# Side-chain replacements in a minibinder against a Streptomyces cupin

Target, a cupin from Streptomyces: MEPKEPISLDKALASFTECWSPRIVAAVNDYDVRIAKFEGEHVWHVHEDTDEFFLVLDGEVHLGLREPAGERTVVLTKGSVFTVPRGTYHKPSAPRRAEVLLFEPTGTLSVGDRHEEVPGHVDVTTGHALI

Starting minibinder: GKARILTLEQIKEIAKKLGASAKITETDKQINLKLKDSDGRRRQAYLKRENGKFRLLAESEDKPLKEVFEEFFASQ

Computed backbone of the complex, before any changes:
């Protein structure tokens, strides 16, 4: 079994430029710790069986949420955390480039189990290995 | 390389090879093939609906799921 070494998030973020294209930086039990760059609009989507945790590393993230009481937007700034509960449709967006840490089960698709039309700039992936 | 397009029946065949814990969920835009193994690990493949068939666009990097798809497409 290979020994694990720490991963620098600064170096990992510097290794790619693509937005909406999460990279896997660590595994914790059956969960991935992922990082991604956000700019512009993702897509309205839902993870039926799993929660999705957000931590804003830099910049500002807007999460649209469709809840039983109605649609709202939460704004996350650097150092903010928020968990989108399973079954809640949501759409991340960022007015300027933001850097985000995500925590969600291994194999979770970036566009979820159900989604609206996926924009061409959104990467449909279960997460990429960090190279 | 080879086209990564499947019929619904071929997707069902792949799910059978993956075992009883494999589930197929279908929406108007995609099929999700989900597997949860005895260790609780989740695997998922995303197949986009195209012209009555399905294109494999993304799958978990996990070895069992990836190997089944690789073997299937290699045999075509």

All structures and effects on binding described here are computed predictions, not laboratory measurements.

## The target's 112–117 loop and its surroundings

Step 1 makes K29D in a binder loop, where Lys29 rests against target His115. The replacement is predicted to weaken binding, and the starting design remains the current lead. The variant cannot be placed reliably on the target. A plausible cause is repulsion between the new carboxylate and the nearby target residues Glu116 and Glu117.

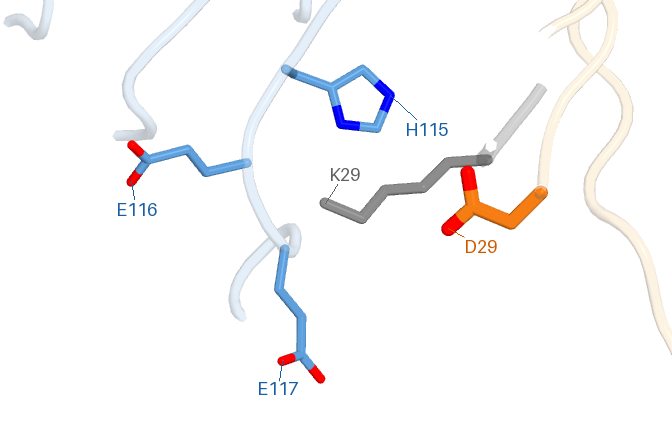
K29D beside target His115, Glu116 and Glu117, with the old side chain in gray, the new one in orange and target residues in blue. In every panel, a dashed line is a polar contact in that particular model; the text follows the consensus of the predictions, so the two can differ.

Step 2 combines Q30Y+Q44S. On binder strand 3, Gln30 hydrogen-bonds to target His115 and the backbone of Gly112 and Asp113, while Gln44 on strand 4 only grazes target Gly107 and Asp113. Predicted affinity increases, and this variant becomes the current lead. Tyr30 lies against target His115 and bonds to its backbone, and Ser44 bonds to the backbone of target Gly107 while contacting Leu109. Binder Tyr46 also gains contact with His115. An aromatic ring probably suits the histidine, and a short hydroxyl group the close approach to the backbone, but their contributions cannot be separated here.

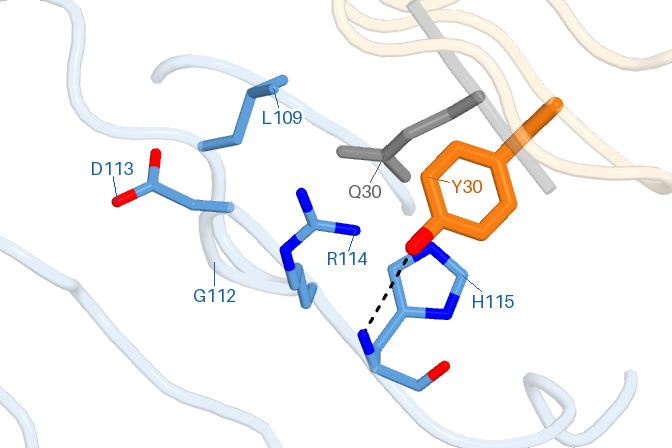
Q30Y with target Leu109 and the stretch from Gly112 to His115.

Step 3 tries T25I+D62N. Thr25 on binder strand 2 brushes target Arg114, and Asp62, in a binder loop, has no persistent partner on the target. Predicted affinity is essentially unchanged, so neither replacement is kept. Ile25 settles against target Asp113 and Arg114, while Asn62 stays out of contact. Binder Asn32 and Arg42 gain contact with target Leu109 and Pro105, respectively, but Arg42 loses its salt bridge to target Asp49. The gains and the loss may cancel.

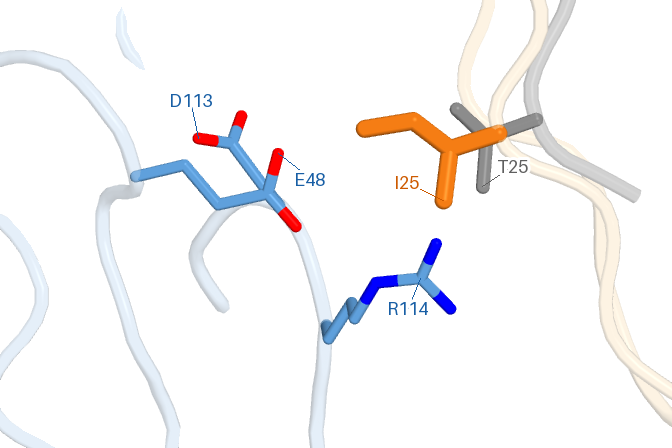
T25I near target Glu48, Asp113 and Arg114.

## The target's Leu109 patch and neighboring aspartates

Step 4 introduces K34H+Y46I. Lys34 on binder strand 3 forms a salt bridge with target Asp113. Tyr46 on strand 4 lies against target Leu109, Val111, His115 and Val124, and also hydrogen-bonds to His115. The pair is predicted to impair binding severely and is discarded. No dependable bound arrangement emerges. Histidine is shorter than lysine and mostly uncharged, and isoleucine lacks tyrosine's ring and hydroxyl, so either replacement could be responsible.

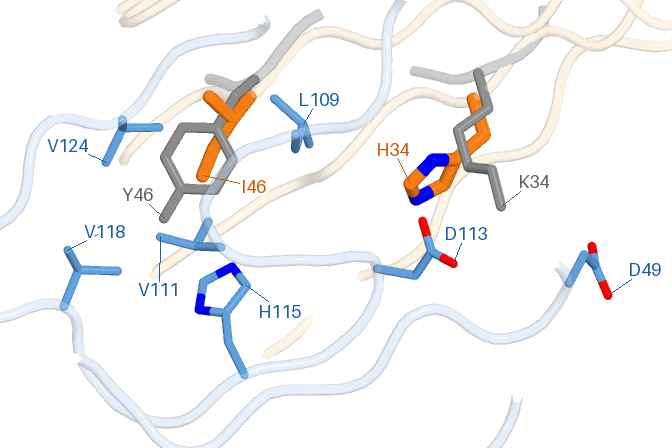
K34H+Y46I among target Asp49, Leu109, Val111, Asp113, His115 and Val124.

Step 5, R42S+Y46I, replaces the same tyrosine together with Arg42, which reaches from binder strand 4 to form a salt bridge with target Asp49. The modelled interface deteriorates, and the current lead stands. Ser42 merely skims target Thr106 and Gly107. Ile46 retains target Leu109 and Val124 but gives up Val111 and His115. Binder Tyr30 loses its bond to the His115 backbone, although binder Lys29 picks up target Glu117. The missing charge pair and the reduced nonpolar coverage are both likely costs.

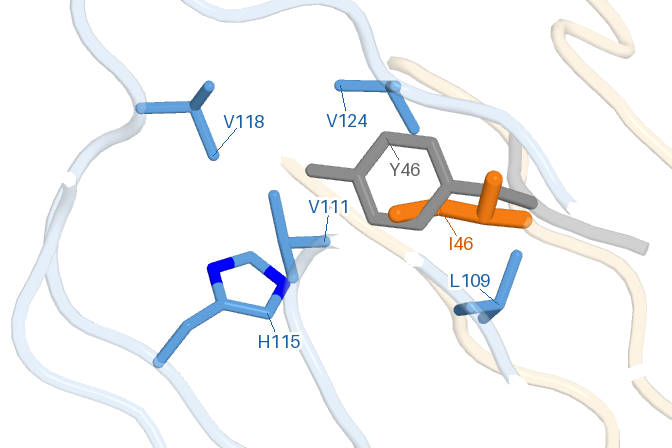
Y46I with target Leu109, Val111, His115, Val118 and Val124.

Step 6 makes Y46W alone, changing the ring that spans target Leu109, Val111, His115 and Val124. This is expected to hurt binding and is not adopted. The complex is too uncertain to assign new contacts. Aromatic character seems insufficient here, perhaps because the bulkier indole fits the patch differently and cannot reproduce tyrosine's hydrogen bond to His115.

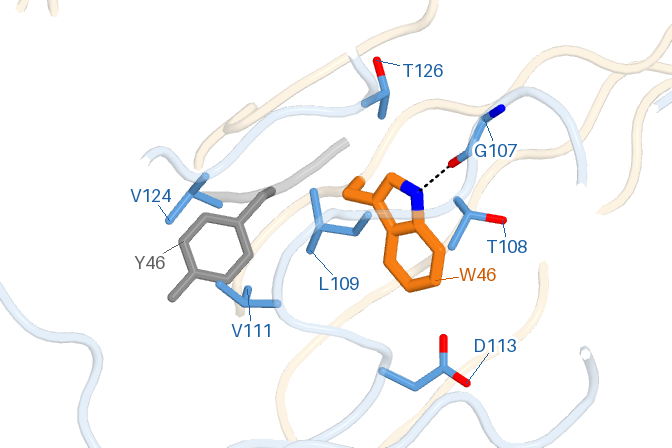
Y46W near target Gly107, Leu109, Val111, Asp113, Val124 and Thr126.

Step 7, R42K, exchanges the binder arginine paired with target Asp49 for another basic residue. Predicted affinity decreases sharply, so Arg42 stays. The variant has no well-defined position on the target. Because the charge is preserved, the result suggests that arginine's reach, or the hydrogen-bonding geometry of its flat guanidinium group, matters as well.

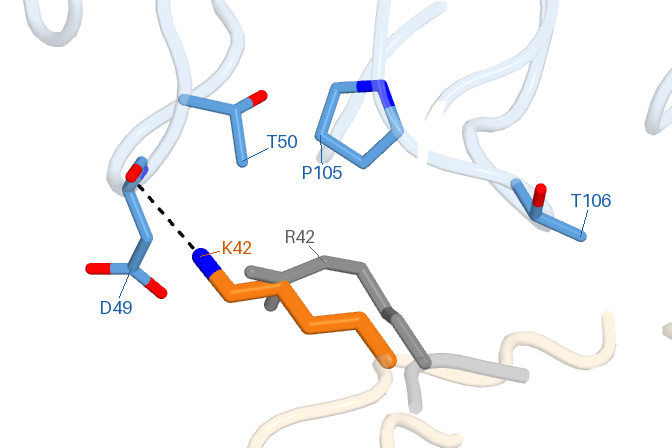
R42K beside target Asp49, Thr50, Pro105 and Thr106.

## Binder strand 5 and the following loop

Step 8 places K63P in a binder loop, where Lys63 makes no lasting contact with the target. The replacement is predicted to improve binding and joins Q30Y+Q44S in the current lead. Pro63 makes no lasting contact either, so the interface does not explain the gain. Proline restricts backbone motion and may steady the loop, though this is conjecture.

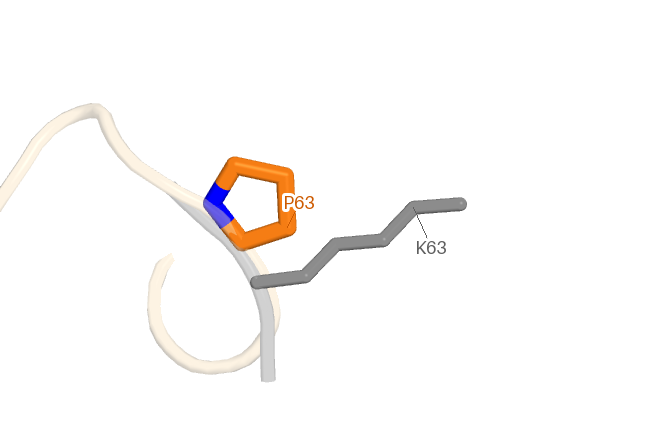
K63P, with no target residue near enough to be drawn.

Step 9 makes A58G on binder strand 5, where Ala58 sits against target Val124. The modelled interface deteriorates greatly, and alanine is retained. Gly58 keeps only a glancing contact with Val124. Removing the methyl group probably costs a close hydrophobic fit, and glycine's flexibility may also destabilize the strand.

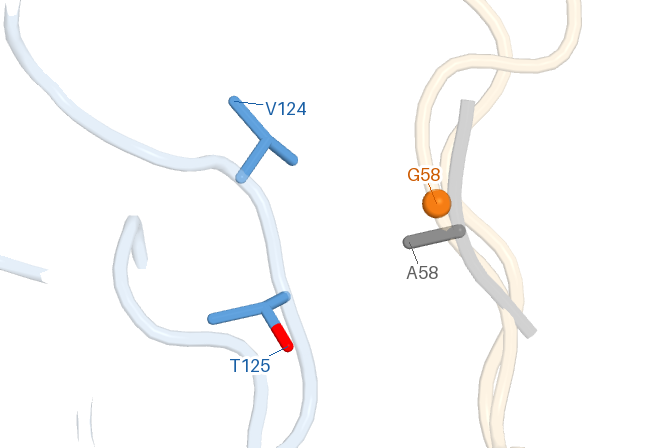
A58G next to target Val124 and Thr125.

Step 10, L57A, shortens the adjacent binder residue, which only lightly contacts target Val124. It is predicted to weaken binding and is set aside. Ala57 has no stable target contact, and binder Tyr46 loses target Val111, while binder Lys34 gains packing against target Asp113. These shifts suggest that leucine helps to position its neighbors despite contributing little direct contact.

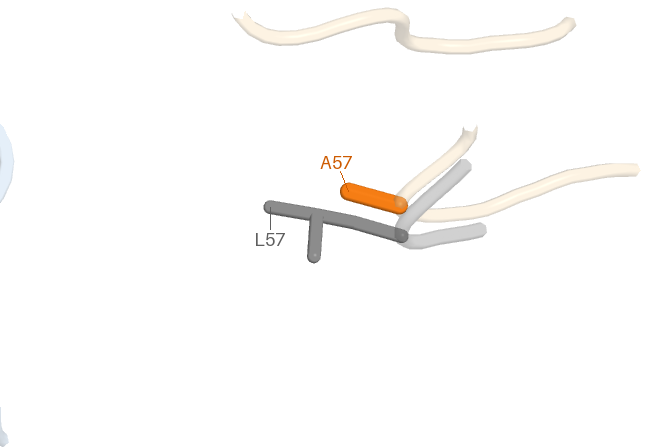
L57A, with no target residue within drawing distance.

## Binder strands 3 and 4

Step 11 tests R42A, removing the binder side chain that pairs with target Asp49. The replacement is expected to hurt greatly, and the current lead is unchanged. No reliable complex is obtained. Alanine offers neither charge nor reach, which fits the losses seen with other residues here. The salt bridge may not be the whole explanation, however, since it disappears in step 3 at no net predicted cost.

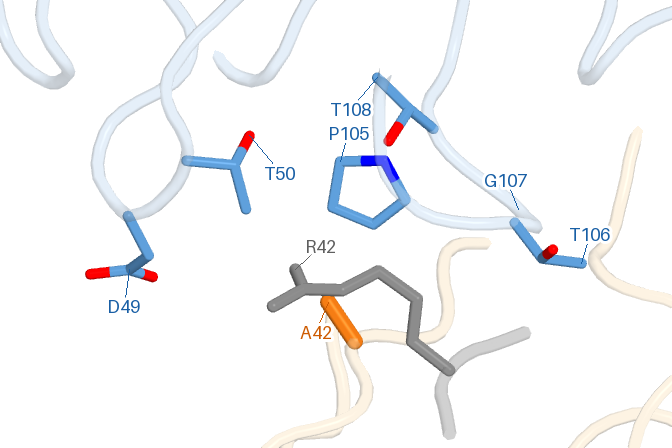
R42A with target Asp49, Thr50 and the stretch from Pro105 to Thr108.

Step 12 applies R41Y+S44L to binder strand 4. Arg41 makes marginal contact with target Asp30, while Ser44 bonds to the backbone of target Gly107 and touches Leu109. Predicted affinity decreases steeply, and both replacements are dropped. The binding geometry is unresolved. Leucine cannot make serine's hydrogen bond and may crowd the target backbone, while tyrosine removes a positive charge near an aspartate. Neither effect is isolated.

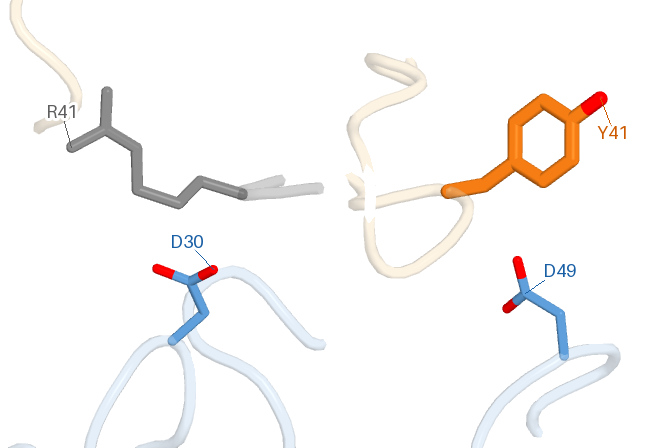
R41Y, laid onto the earlier design's pose, near target Asp30 and Asp49.

Step 13 makes N32S on binder strand 3, where Asn32 hydrogen-bonds to the backbone of target Asp113. This is predicted to impair binding and is not carried forward. Ser32 scarcely reaches target Leu109 and Asp113, apparently being too short to keep the bond. Binder Thr25 gains contact with target Arg114, and binder Lys34 a salt bridge with target Asp49, but these do not make up the difference.

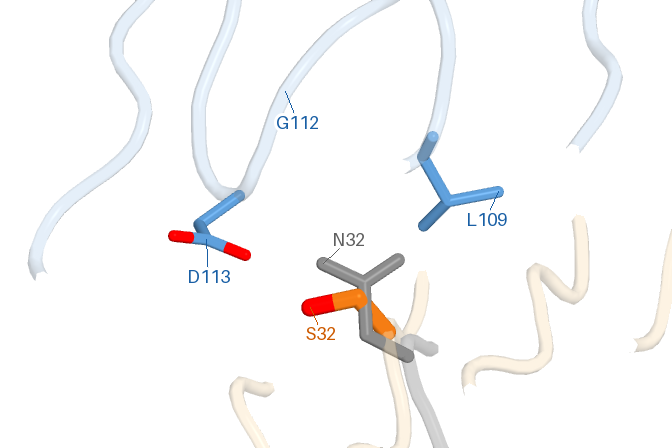
N32S facing target Leu109, Gly112 and Asp113.

Step 14 combines Y30E+R41N. Binder Tyr30 rests on target His115 and bonds to its backbone, and binder Arg41 just reaches target Asp30. The pair is predicted to weaken binding substantially and is rejected. The variant cannot be positioned with confidence. Glutamate trades a ring for a negative charge beside an acidic target loop, and asparagine removes a positive charge, so both may reduce electrostatic complementarity.

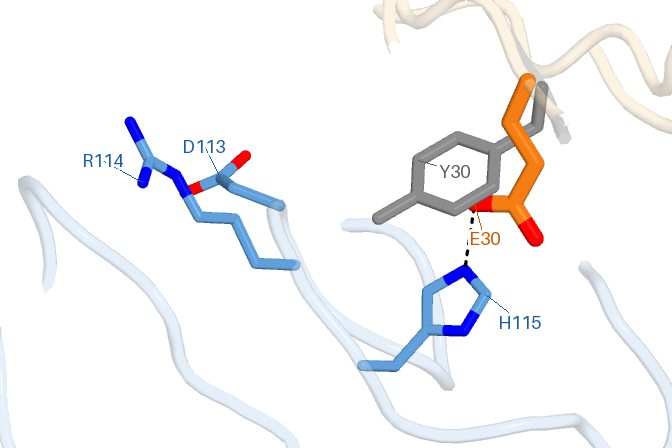
Y30E beside target Asp113, Arg114 and His115.

Step 15, K34N, changes only the binder lysine that forms a salt bridge with target Asp113. The modelled interface deteriorates severely, so Lys34 remains. Asn34 makes only faint contact with Asp113, and binder Tyr46 loses its hydrogen bond to target His115, though binder Asn32 gains one to the backbone of target Gly112. A long, positively charged side chain appears important here, consistent with step 4.

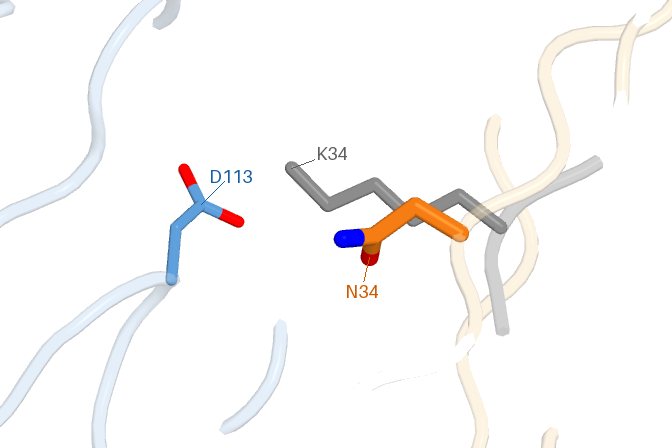
K34N opposite target Asp113.

Step 16 examines Y46I by itself, at the binder position covering target Leu109, Val111, His115 and Val124. Predicted affinity decreases greatly, and tyrosine is kept. There is no trustworthy placement from which to read contacts. A short, branched side chain probably cannot both span the patch and engage His115. The milder loss in step 5, where Y46I accompanies R42S on an earlier lead, is unexplained and cautions against treating effects as additive.

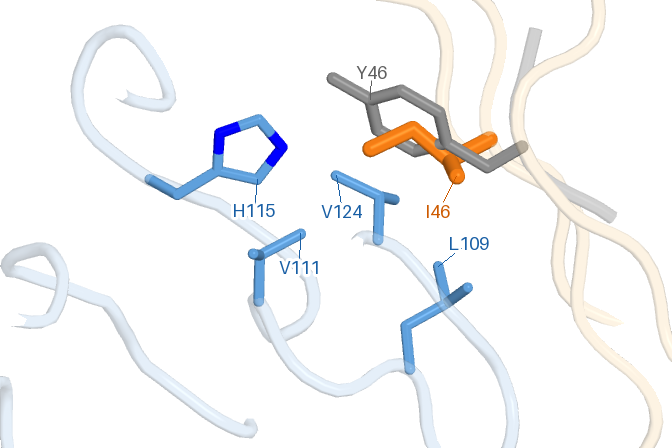
Y46I among target Leu109, Val111, His115 and Val124.

Step 17, Y30F, removes the hydroxyl from the binder tyrosine that contacts target His115 and bonds to its backbone. The replacement is expected to hurt, and the current lead keeps Tyr30. Phe30 lies against target Asp113 and His115 but makes no hydrogen bond. Since ring contact survives, the hydroxyl is the likely source of tyrosine's advantage.

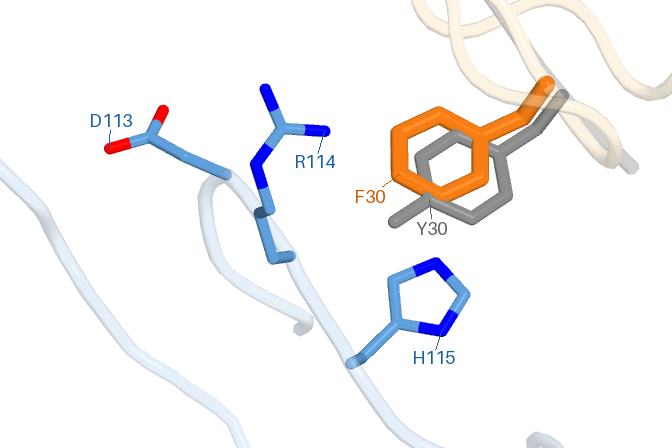
Y30F with target Asp113, Arg114 and His115.

Step 18, N32Q, adds a methylene group to the binder amide that bonds to the backbone of target Asp113. It is predicted to strengthen binding greatly, and the variant becomes the current lead. Gln32 bonds to the backbone of both target Gly112 and Asp113 and fits against Leu109 and Asp113. Binder Tyr30 shifts its hydrogen bond from the backbone of target His115 to that of Asp113, and binder Arg42 gains a backbone hydrogen bond with target Thr106. The ordering of serine, asparagine and glutamine suggests that greater reach lets a polar group engage this loop more fully.

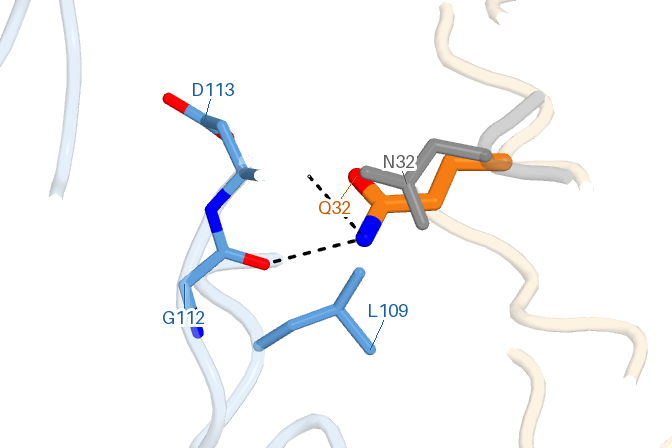
N32Q facing target Leu109, Gly112 and Asp113.

## The interface as a whole

The best design overall carries Q30Y+N32Q+Q44S+K63P. Its predicted binding is much stronger than that of the starting design, and its interface is modelled with confidence.

Final minibinder: GKARILTLEQIKEIAKKLGASAKITETDKYIQLKLKDSDGRRRSAYLKRENGKFRLLAESEDPPLKEVFEEFFASQ

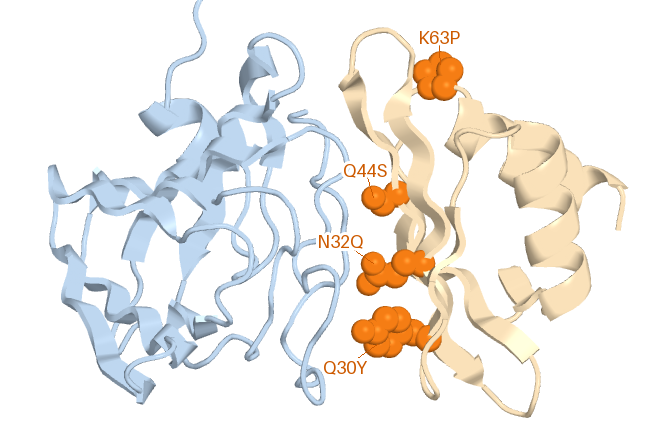
The whole final complex, with the target in pale blue, the binder in pale orange and side chains that differ from the start as orange spheres.

The predictions favor a binder whose strands 3 to 5 offer hydrogen bonds to the target's loop backbone, cover its nonpolar patch and meet its acidic residues with positive charge. For the backbone around target Gly112 and Asp113, they favor tyrosine, hydroxyl included, at binder position 30 and the long amide of glutamine at 32. Serine at 44 appears to suit target Gly107, although it is never varied alone. The nonpolar patch is best served by binder Tyr46, across target Leu109, Val111, His115 and Val124, with binder Leu57 and Ala58 against Val124.

The favored charge pairs are binder Lys34 with target Asp113 and binder Arg42 with target Asp49, where lysine is no substitute for arginine. In the final model, binder Lys29 also pairs with target Glu117, and binder Arg41 contacts target Asp30 and the backbone of Asn29. Proline at binder position 63 is expected to help without steady target contact. The predictions disfavor acidic residues near the target's 112–117 loop, shorter side chains at binder positions 32, 34, 42, 57 and 58, and either isoleucine or tryptophan in place of Tyr46.